The target is the type III secretion chaperone SycN from Candidatus Competibacteraceae.

Target sequence: MNLIDDVLHDFGRHIGIAGLTLDGGTVAGLNFERRGALFFERATDAVLVYLARQTPSHDSAPLERALRCTHYREGHLLPVQAGLLGEDTLVLLARLEERAFSLPVLEKTVTLLTELHDRVAAP

Starting binder sequence: MRRRQVGRYEDERVEEEYIDYPDLYEEIVLNSLKAIARILRRMIRAGASREDLERFLDEVLDGPLEFYSESEEVIRIIEAIYALLR

Backbone model:
């Protein structure tokens, strides 16, 4: 088990989900009752952490707010990107370098992505 | 068929989900770029100034693609977006 999988395993243990890993190259996901769907994907020397929420179809306003809210000039603690999955799912994501990846950093990231989604949803 | 695990995080119910999606990041980026292009075309048709269009692109494109540099489709769409300003 590598460093990324160790951290994900620990995160899963804290929430009561055993065996949370990226082993085998799949996207691991956690559906939260309220904050959204959290996904993890392996990248080169990094992990991508996504938080996704449904938005009204064919409405560009949530994406526009998200793109402006996540602009690097906004001074966030870590880079966050906004995007779409399909036509009705707003995604916010952060790229976390493997060497800096830890349970506290992951939890801070989940908190940040949640807060940004909440800000976008409350025009 | 794996059984879904259920847990709790900060007093919130959480369910495990299995996703077989090998190009998730690229799909998200491509969908976002297509939406940005649609918005830009709408602004052009509504008579937005070049300054307004450039400000919009500065606000929405800068930074999101820093770590996604090798997709020719992404590069082509970005180039097409900037071509709309010429």
């Amino acid at each position: 088990m590598n460093l990324i999988d160790d951290v994900l395993h620990d995160f899963g243990r804290h929430i009561g989900i055993a065996g949370l890993t990226l082993d085998g190259g799949t996207v691991a996901g956690l559906n939260f009752e309220r904050r959204g769907a959290l996904f993890f994907e392996r990248a080169t020397d990094a992990v991508l952490v996504y938080l996704a929420r449904q938005t009204p179809s064919h409405d560009s306003a949530p994406l526009e707010r998200a793109l402006r809210c996540t602009h690097y000039r906004e001074g966030h603690l870590l880079p966050v990107q906004a995007g779409l999955l399909g036509e009705d799912t707003l995604v916010l994501l952060a790229r976390l370098e493997e060497r800096a990846f830890s349970l506290p950093v992951l939890e801070k990231t989940v908190t940040l992505l949640t807060e940004l989604h909440d800000r976008v949803a409350a025009p | 068929m794996r059984r879904r695990q259920v847990g709790r995080y900060e007093d919130e119910r959480v369910e495990e989900e299995y996703i077989d999606y090998p190009d998730l990041y690229e799909e998200i980026v491509l969908n976002s770029l297509k939406a940005i292009a649609r918005i830009l075309r709408r602004m052009i048709r509504a008579g937005a100034s070049r300054e307004d269009l450039e400000r919009f692109l500065d606000e929405v494109l800068d930074g999101p693609l820093e770590f996604y540099s090798e997709s020719e489709e992404v590069i082509r769409i970005i180039e097409a977006i900037y071509a709309l300003l010429r």

Every structure and binding outcome described here is a computer prediction, not a measurement.

Q: Trial 1 applies E12->Y, Y21->F, N31->Y and L65->S to the template, the best binder so far. Binder E12 hydrogen-bonds to the backbone of target E33, R34 and R35 and salt-bridges R35. Binder Y21, N31 and L65 touch target L85, L84 and, faintly, Q81, respectively. Is affinity predicted to rise or fall?

A: It is predicted to fall. The binder shifts, and of the new residues only Y31 holds steady contact, with target L84 and G86. Losing the acidic anchor at position 12 is a likely cause.

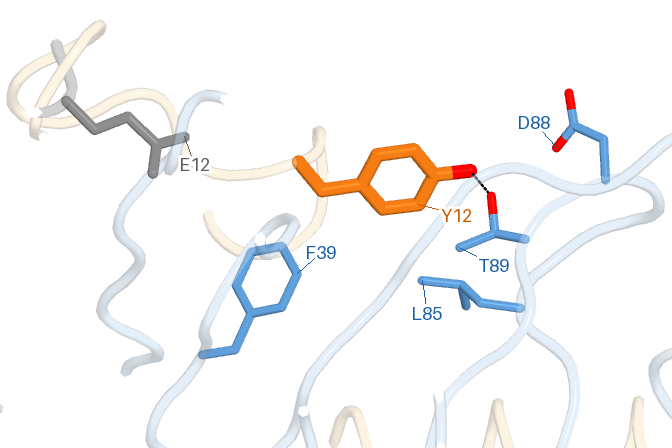
E12->Y near target F39, L85, D88 and T89, with the old binder overlaid on the new pose (old side chain gray, new orange, target blue). Throughout, dashed lines are the polar contacts of just the one model drawn; a bond that most other predictions lack is treated as absent in the text.

Q: Trial 2 pairs E12->Y with I28->E. E12 grips the target's E33–R35 loop, while I28, in the binder's first helix, rests against target Y50, G83–L85 and V91. True or false: the variant is expected to outperform the template.

A: False, it is expected to underperform badly, and no reliable binding arrangement emerges. Burying a charge in a largely nonpolar patch may compound the lost anchor.

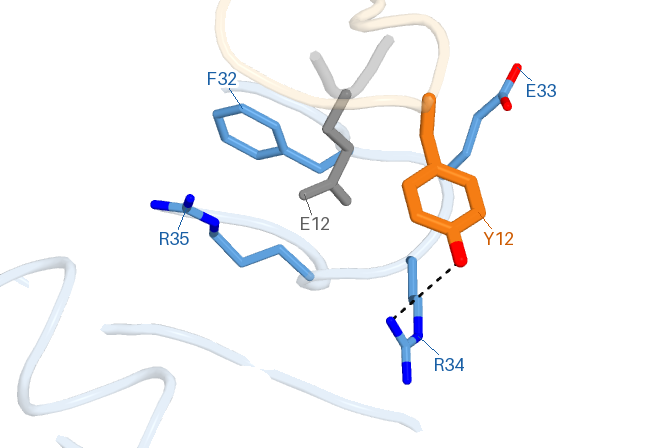
E12->Y with target F32, E33, R34 and R35.

Q: Trial 3 makes Q5->N, E17->L, Y21->L and G63->N. Binder Q5 contacts target I17 and A18, E17 hydrogen-bonds to target G29 and N31, Y21 touches target L85, and G63 grazes target Y72. Is the modelled binder improved?

A: It appears not; little changes. N5, L21 and N63 make only faint contacts. L17 keeps the backbone bond to target G29 and lies along G29–N31, suggesting that strand pairing matters more here than the acid.

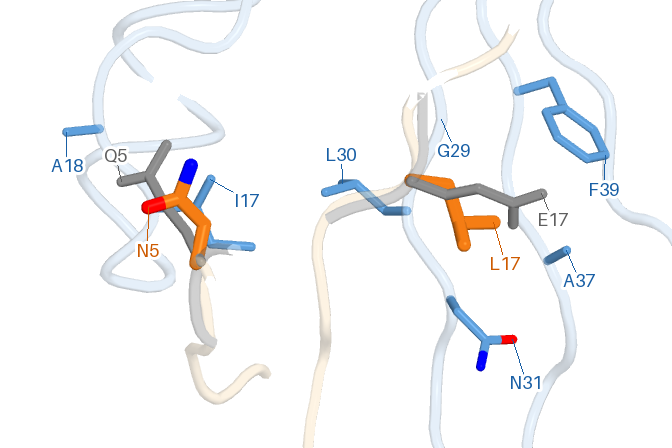
E17->L and Q5->N with target I17, A18 and G29–N31.

Q: Trial 4 makes D58->E and V60->F in the binder's second helix, where D58 brushes target H71 and V60 meets target L67. Does stronger predicted binding result?

A: No; predicted binding roughly matches the template's. E58 salt-bridges target R73, and F60 reaches target L67 and R68. These additions may be too exposed to contribute much.

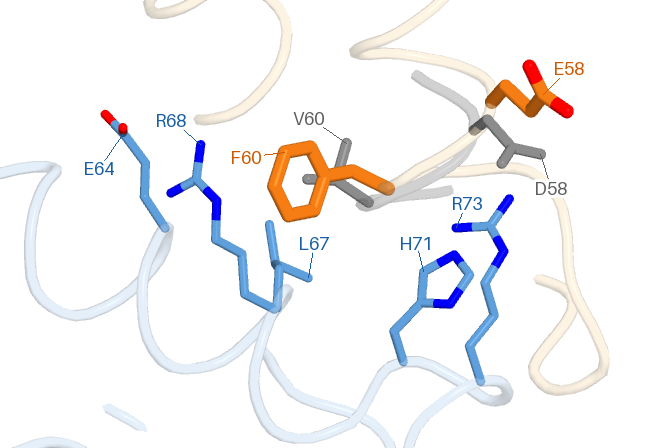
V60->F and D58->E with target L67, R68, H71 and R73.

Q: Trial 5 makes R13->L, V14->I, I19->N and I28->K. In the binder's second strand, R13 pairs with target E33, V14 touches target L30 and F32, and I19 contacts target V27 and F39. I28 occupies the patch by target Y50. Is predicted binding left intact?

A: No, it is severely impaired, and the model cannot place the binder with confidence. Polar side chains at nonpolar positions 19 and 28 are plausible culprits.

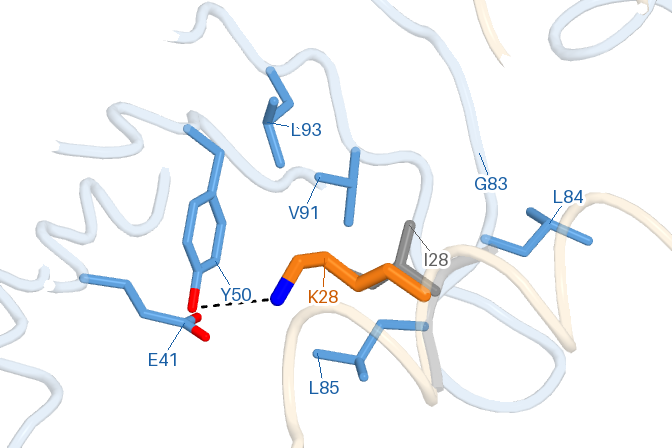
I28->K with target Y50, G83–L85, V91 and L93.

Q: Trial 6 makes E27->I and I39->Y in the first helix. E27 lies against target L85, and I39 against target S60 and E64. Is predicted binding impaired?

A: No, it is preserved. I27 only skims target L84 and L85, while Y39 retains target E64. Both sites seem to have some latitude, although a tie leaves the template in place.

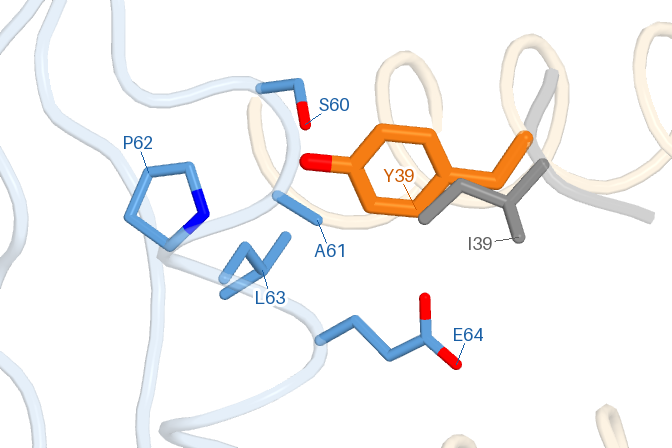
I39->Y with target S60, L63 and E64.

Q: Trial 7 makes Y25->R and F56->R. Y25 touches target L48 and L93 and hydrogen-bonds to target Q81; F56 grazes target R68. Does the variant gain or lose computed affinity?

A: It loses computed affinity. R25 salt-bridges target E41 but abandons L93 and Q81, and R56 sits near the like charge of target R68. Either could outweigh the new bridge.

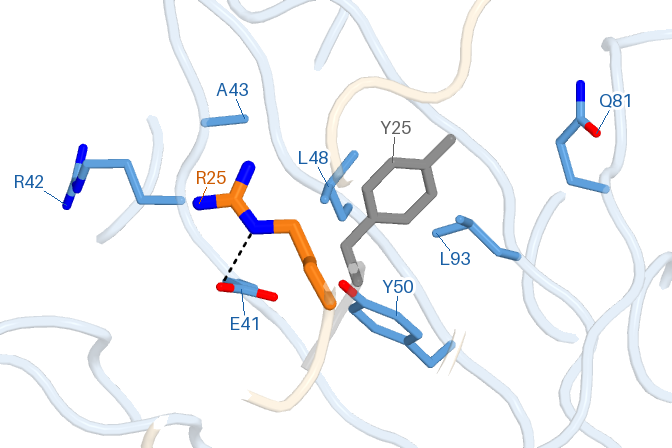
Y25->R with target E41, L48, Q81 and L93.

Q: Trial 8 makes R13->E, I28->M, S32->A and Y68->H. R13 pairs with target E33, I28 sits among target Y50, G83–L85 and V91, S32 hydrogen-bonds to target L84's backbone, and Y68 has no lasting contact. True or false: the variant is predicted to outperform the template.

A: True, it is predicted to do better, and it becomes the template. M28 extends to target A82 and L93 and forms a backbone bond with target L84. E13 keeps the strand pairing, A32 makes light contacts, and H68 stays free. Flexible methionine may fill the patch better, though its effect is not isolated.

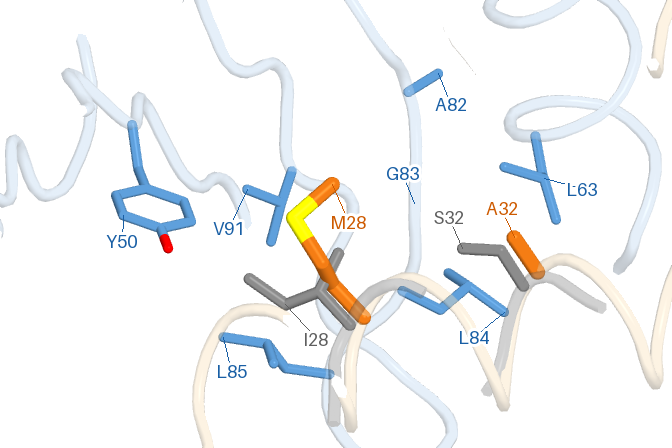
I28->M and S32->A with target Y50, L63, A82–L85 and V91.

Q: Trial 9 makes E12->D, E17->D, L24->Q and G63->E. E12 holds the target's E33–R35 loop, E17 bonds to target G29 and N31, L24 touches target V27, Y50 and L85, and G63 brushes target Y72. Is the modelled binder improved?

A: It appears not; the two are about level. Both aspartates keep the hydrogen bonds, and D12 still salt-bridges target R35, so a shorter acid seems sufficient. Q24 hydrogen-bonds to target Y50, while E63 finds no stable partner.

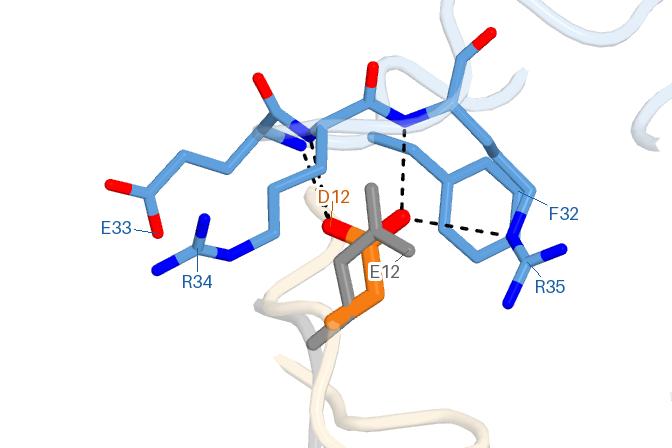
E12->D with target F32, E33, R34 and R35.

Q: Trial 10 makes Y9->L and N31->A. Y9, in the binder's first strand, nestles among target F11, H14, I15, F32 and R35. Binder N31 hydrogen-bonds to target L84's backbone. Does stronger predicted binding result?

A: No, predicted binding weakens. L9 reaches only target I15 and F32, and A31 touches target L84 without the hydrogen bond. Reduced coverage, the missing bond or both may be responsible.

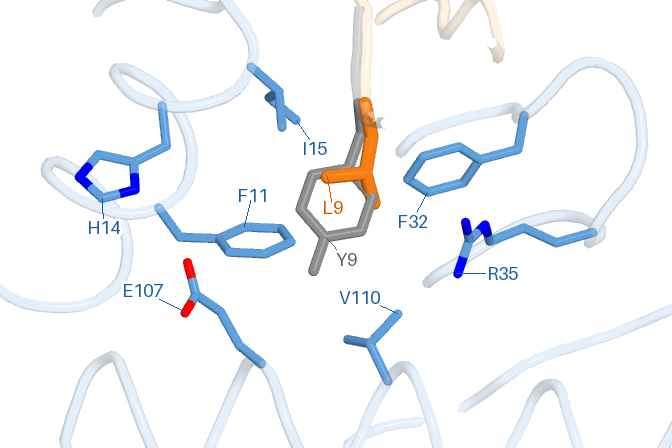
Y9->L with target F11, H14, I15, F32 and R35.

Q: Trial 11 makes E16->D and A32->L. E16 touches target I17, and A32 lightly meets target L63 and A82–L84. Is predicted binding left intact?

A: Yes, essentially untouched. D16 keeps target I17, and L32 settles against target L63, L67 and G83. Binder M28 loses target A82 and binder Y21 loses target L85, perhaps cancelling any benefit.

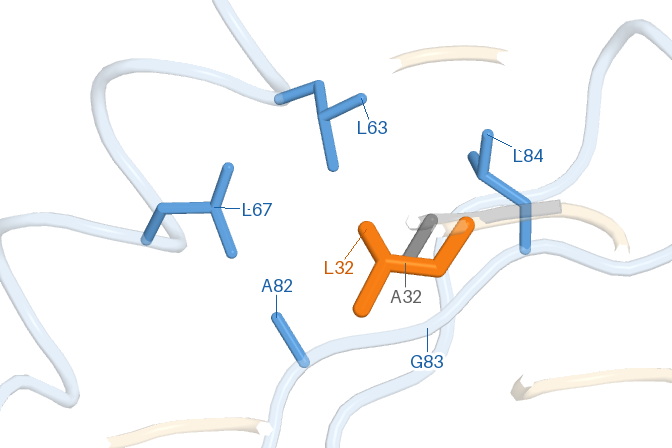
A32->L with target L63, L67 and A82–L84.

Q: Trial 12 makes E16->P and P64->A. E16, in the second strand, touches target I17; P64, in the second helix, grazes target Q81. Is predicted binding impaired?

A: Not at all; it is enhanced, and this variant becomes the template. P16 keeps target I17, and A64 makes a backbone hydrogen bond with target Q81. Nearby, binder G63 pairs with target A82 and binder E66 meets target P79. Removing one proline may let this segment settle, while adding the other may stiffen the strand.

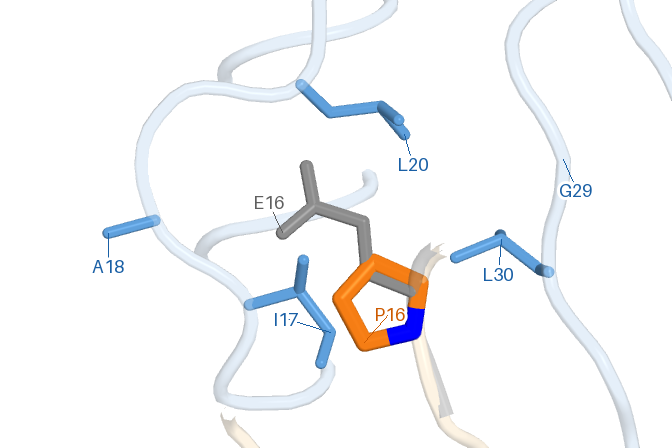
E16->P with target I17, A18, L20, G29 and L30.

Q: Trial 13 makes E17->Q, E27->K, I39->L and A64->N. E17 bonds to target G29 and N31, E27 contacts target L85 and G86, I39 touches target E64, and A64 bonds to target Q81. Is affinity expected to rise or fall?

A: It is expected to fall. Q17 pairs with target A28 and G29, K27 loses the bond to target G86, and L39 moves to target S60. N64 trades target Q81 for L67 and T70, possibly undoing the fit of that segment.

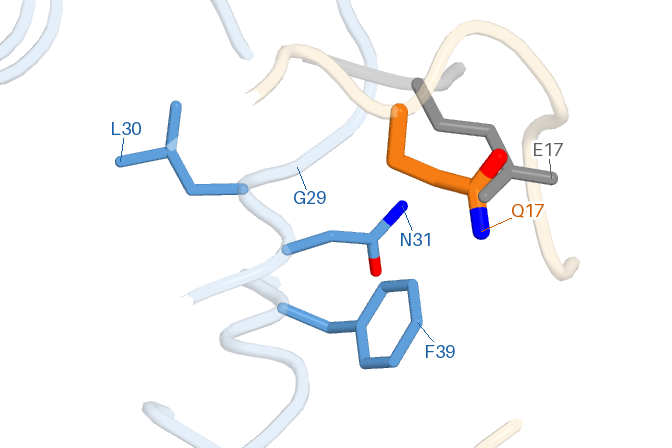
E17->Q with target G29, L30, N31 and F39.

Q: Trial 14 makes E12->K, L24->R, A35->K and D62->V. E12 salt-bridges target R35, L24 touches target V27, Y50 and L85, A35 skims target L63 and L84, and D62 skims target H71. True or false: the variant is predicted to outperform the template.

A: False, it is predicted to do far worse. K12 leaves the target loop, R24 loses target Y50, K35 bonds to target S57, and V62 has no steady partner. Reversing the charge that faces target R35 probably contributes heavily.

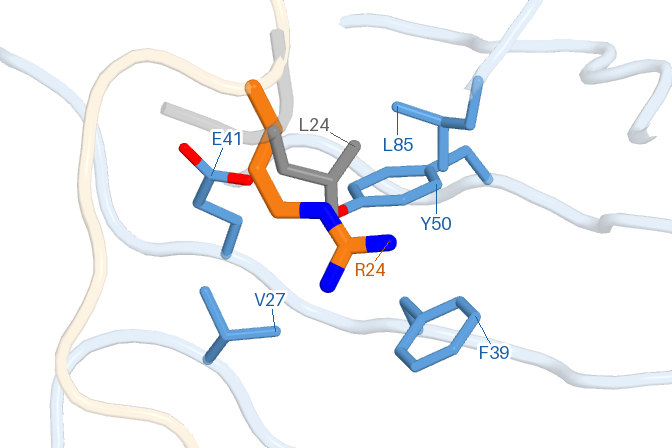
L24->R with target V27, F39, E41, Y50 and L85.

Q: Trial 15 makes R8->Q and I19->E. R8 pairs through its backbone with target I15, while I19 pairs with target V27 and rests on target F39. Is the modelled binder improved?

A: It appears not; predicted binding worsens. Q8 loses steady contact, and E19 only brushes target V27. A polar side chain is probably a poor neighbor for target F39, consistent with the I19->N variant.

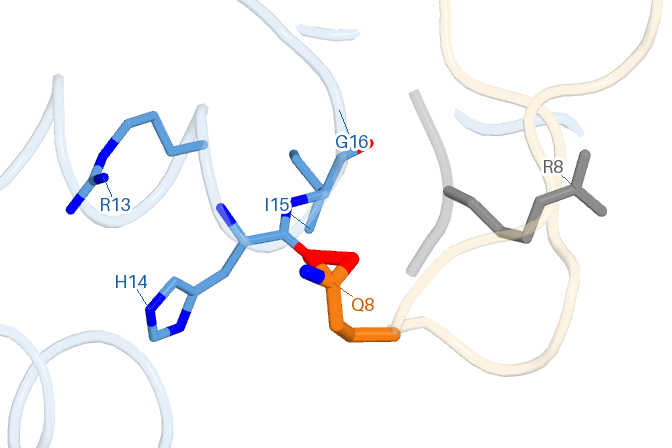
R8->Q near target R13–G16, with the old binder overlaid on the new pose.

Q: Trial 16 makes E13->V, P16->T, F67->Y and H68->Y. E13 pairs with target E33, P16 touches target I17, F67 lies across target P79, Q81 and L93–R95, and H68 is free. Does stronger predicted binding result?

A: No; predicted binding matches the template's. Y67 keeps those contacts and adds hydrogen bonds to target P79 and R95, while Y68 stays free. The strand rearranges: V13 meets target I15, I17, L30 and F32, and T16 meets target L30. Binder D11 now bonds to the target's E33–R34 backbone, perhaps offsetting contacts lost at binder Q5 and R8.

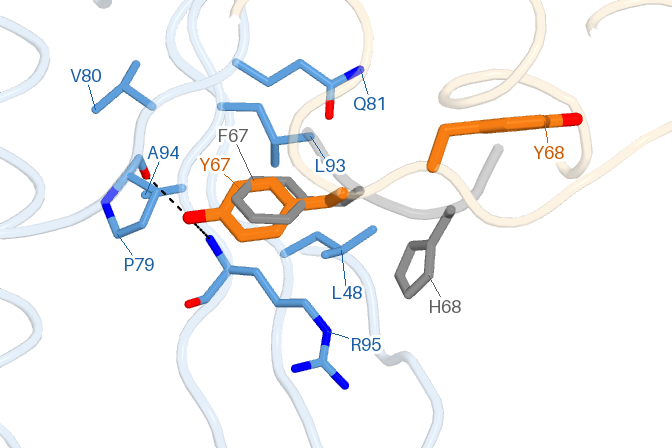
F67->Y and H68->Y with target P79, Q81 and L93–R95.

Q: Trial 17 makes E12->W and E59->Y. E12 salt-bridges target R35, and E59 salt-bridges target R68. Is predicted binding left intact?

A: No, it drops sharply. W12 relocates to target I17, L30 and N31, and Y59 contacts target R68 and H71. Both salt bridges vanish, and aromatic contacts apparently cannot compensate.

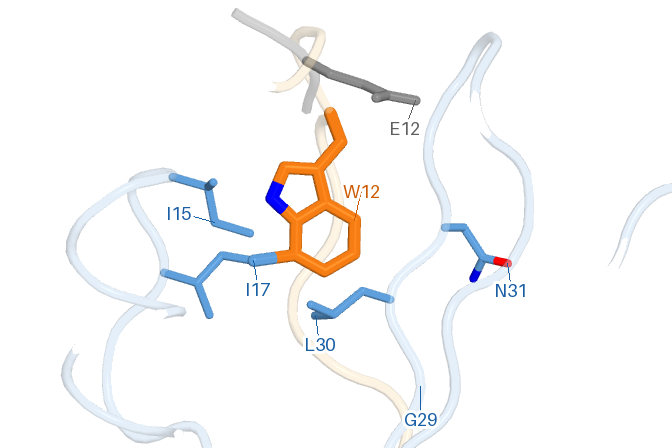
E12->W near target I17, L30 and N31, with the old binder overlaid on the new pose.

Q: Trial 18 makes M28->W and I39->R. M28 fills the patch formed by target Y50, Q81–L84, V91 and L93, and I39 touches target E64. Is predicted binding impaired?

A: Yes, greatly. W28 stays in the patch and R39 salt-bridges target E64, but binder L24 loses target V27 and Y50, and binder E27 loses target L85. The bulky tryptophan may push the helix away.

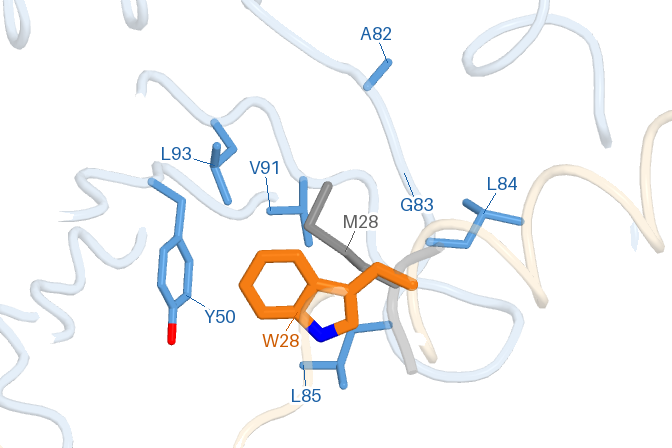
M28->W with target Y50, A82–L85, V91 and L93.

The best design is the trial 12 template, carrying R13->E, E16->P, I28->M, S32->A, P64->A and Y68->H. It has a confidently modelled interface and is predicted to bind far better than the starting binder.

Final sequence: MRRRQVGRYEDEEVEPEYIDYPDLYEEMVLNALKAIARILRRMIRAGASREDLERFLDEVLDGALEFHSESEEVIRIIEAIYALLR

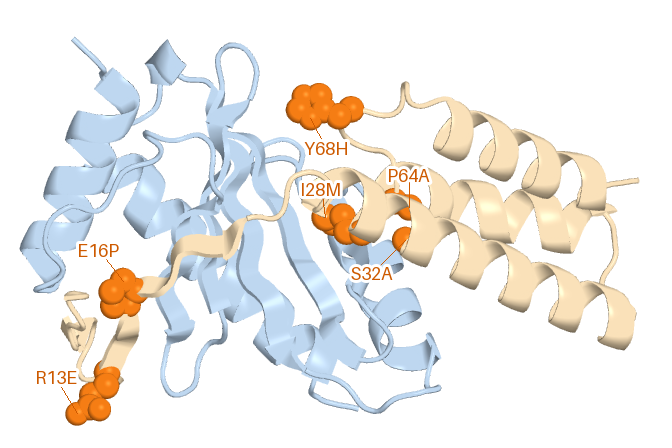
The final complex, with the target pale blue, the binder pale orange and the changed side chains as orange spheres.

Q: What do the predictions favor in a binder for this target?

A: They favor a strand paired along target V27–E33, with an acid, E or D, at binder position 12 to hold the loop around target R35. Binder position 28 suits a flexible, nonpolar side chain such as methionine, against target Y50, V91 and L93. The models also favor tyrosines at binder positions 9 and 25, a nonpolar residue at 19, and asparagine at 31 bonding to target L84. Near target Q81, alanine at binder position 64 and an aromatic ring at 67 fit well, as does proline at 16 beside target I17.

The predictions argue against aromatic or positive residues at binder position 12, charge or great bulk at 28, polar residues at 19, and a positive charge beside target R68. Extra salt bridges at the rim bring no evident gain. Because every trial combines mutations, each preference for a single position remains an inference.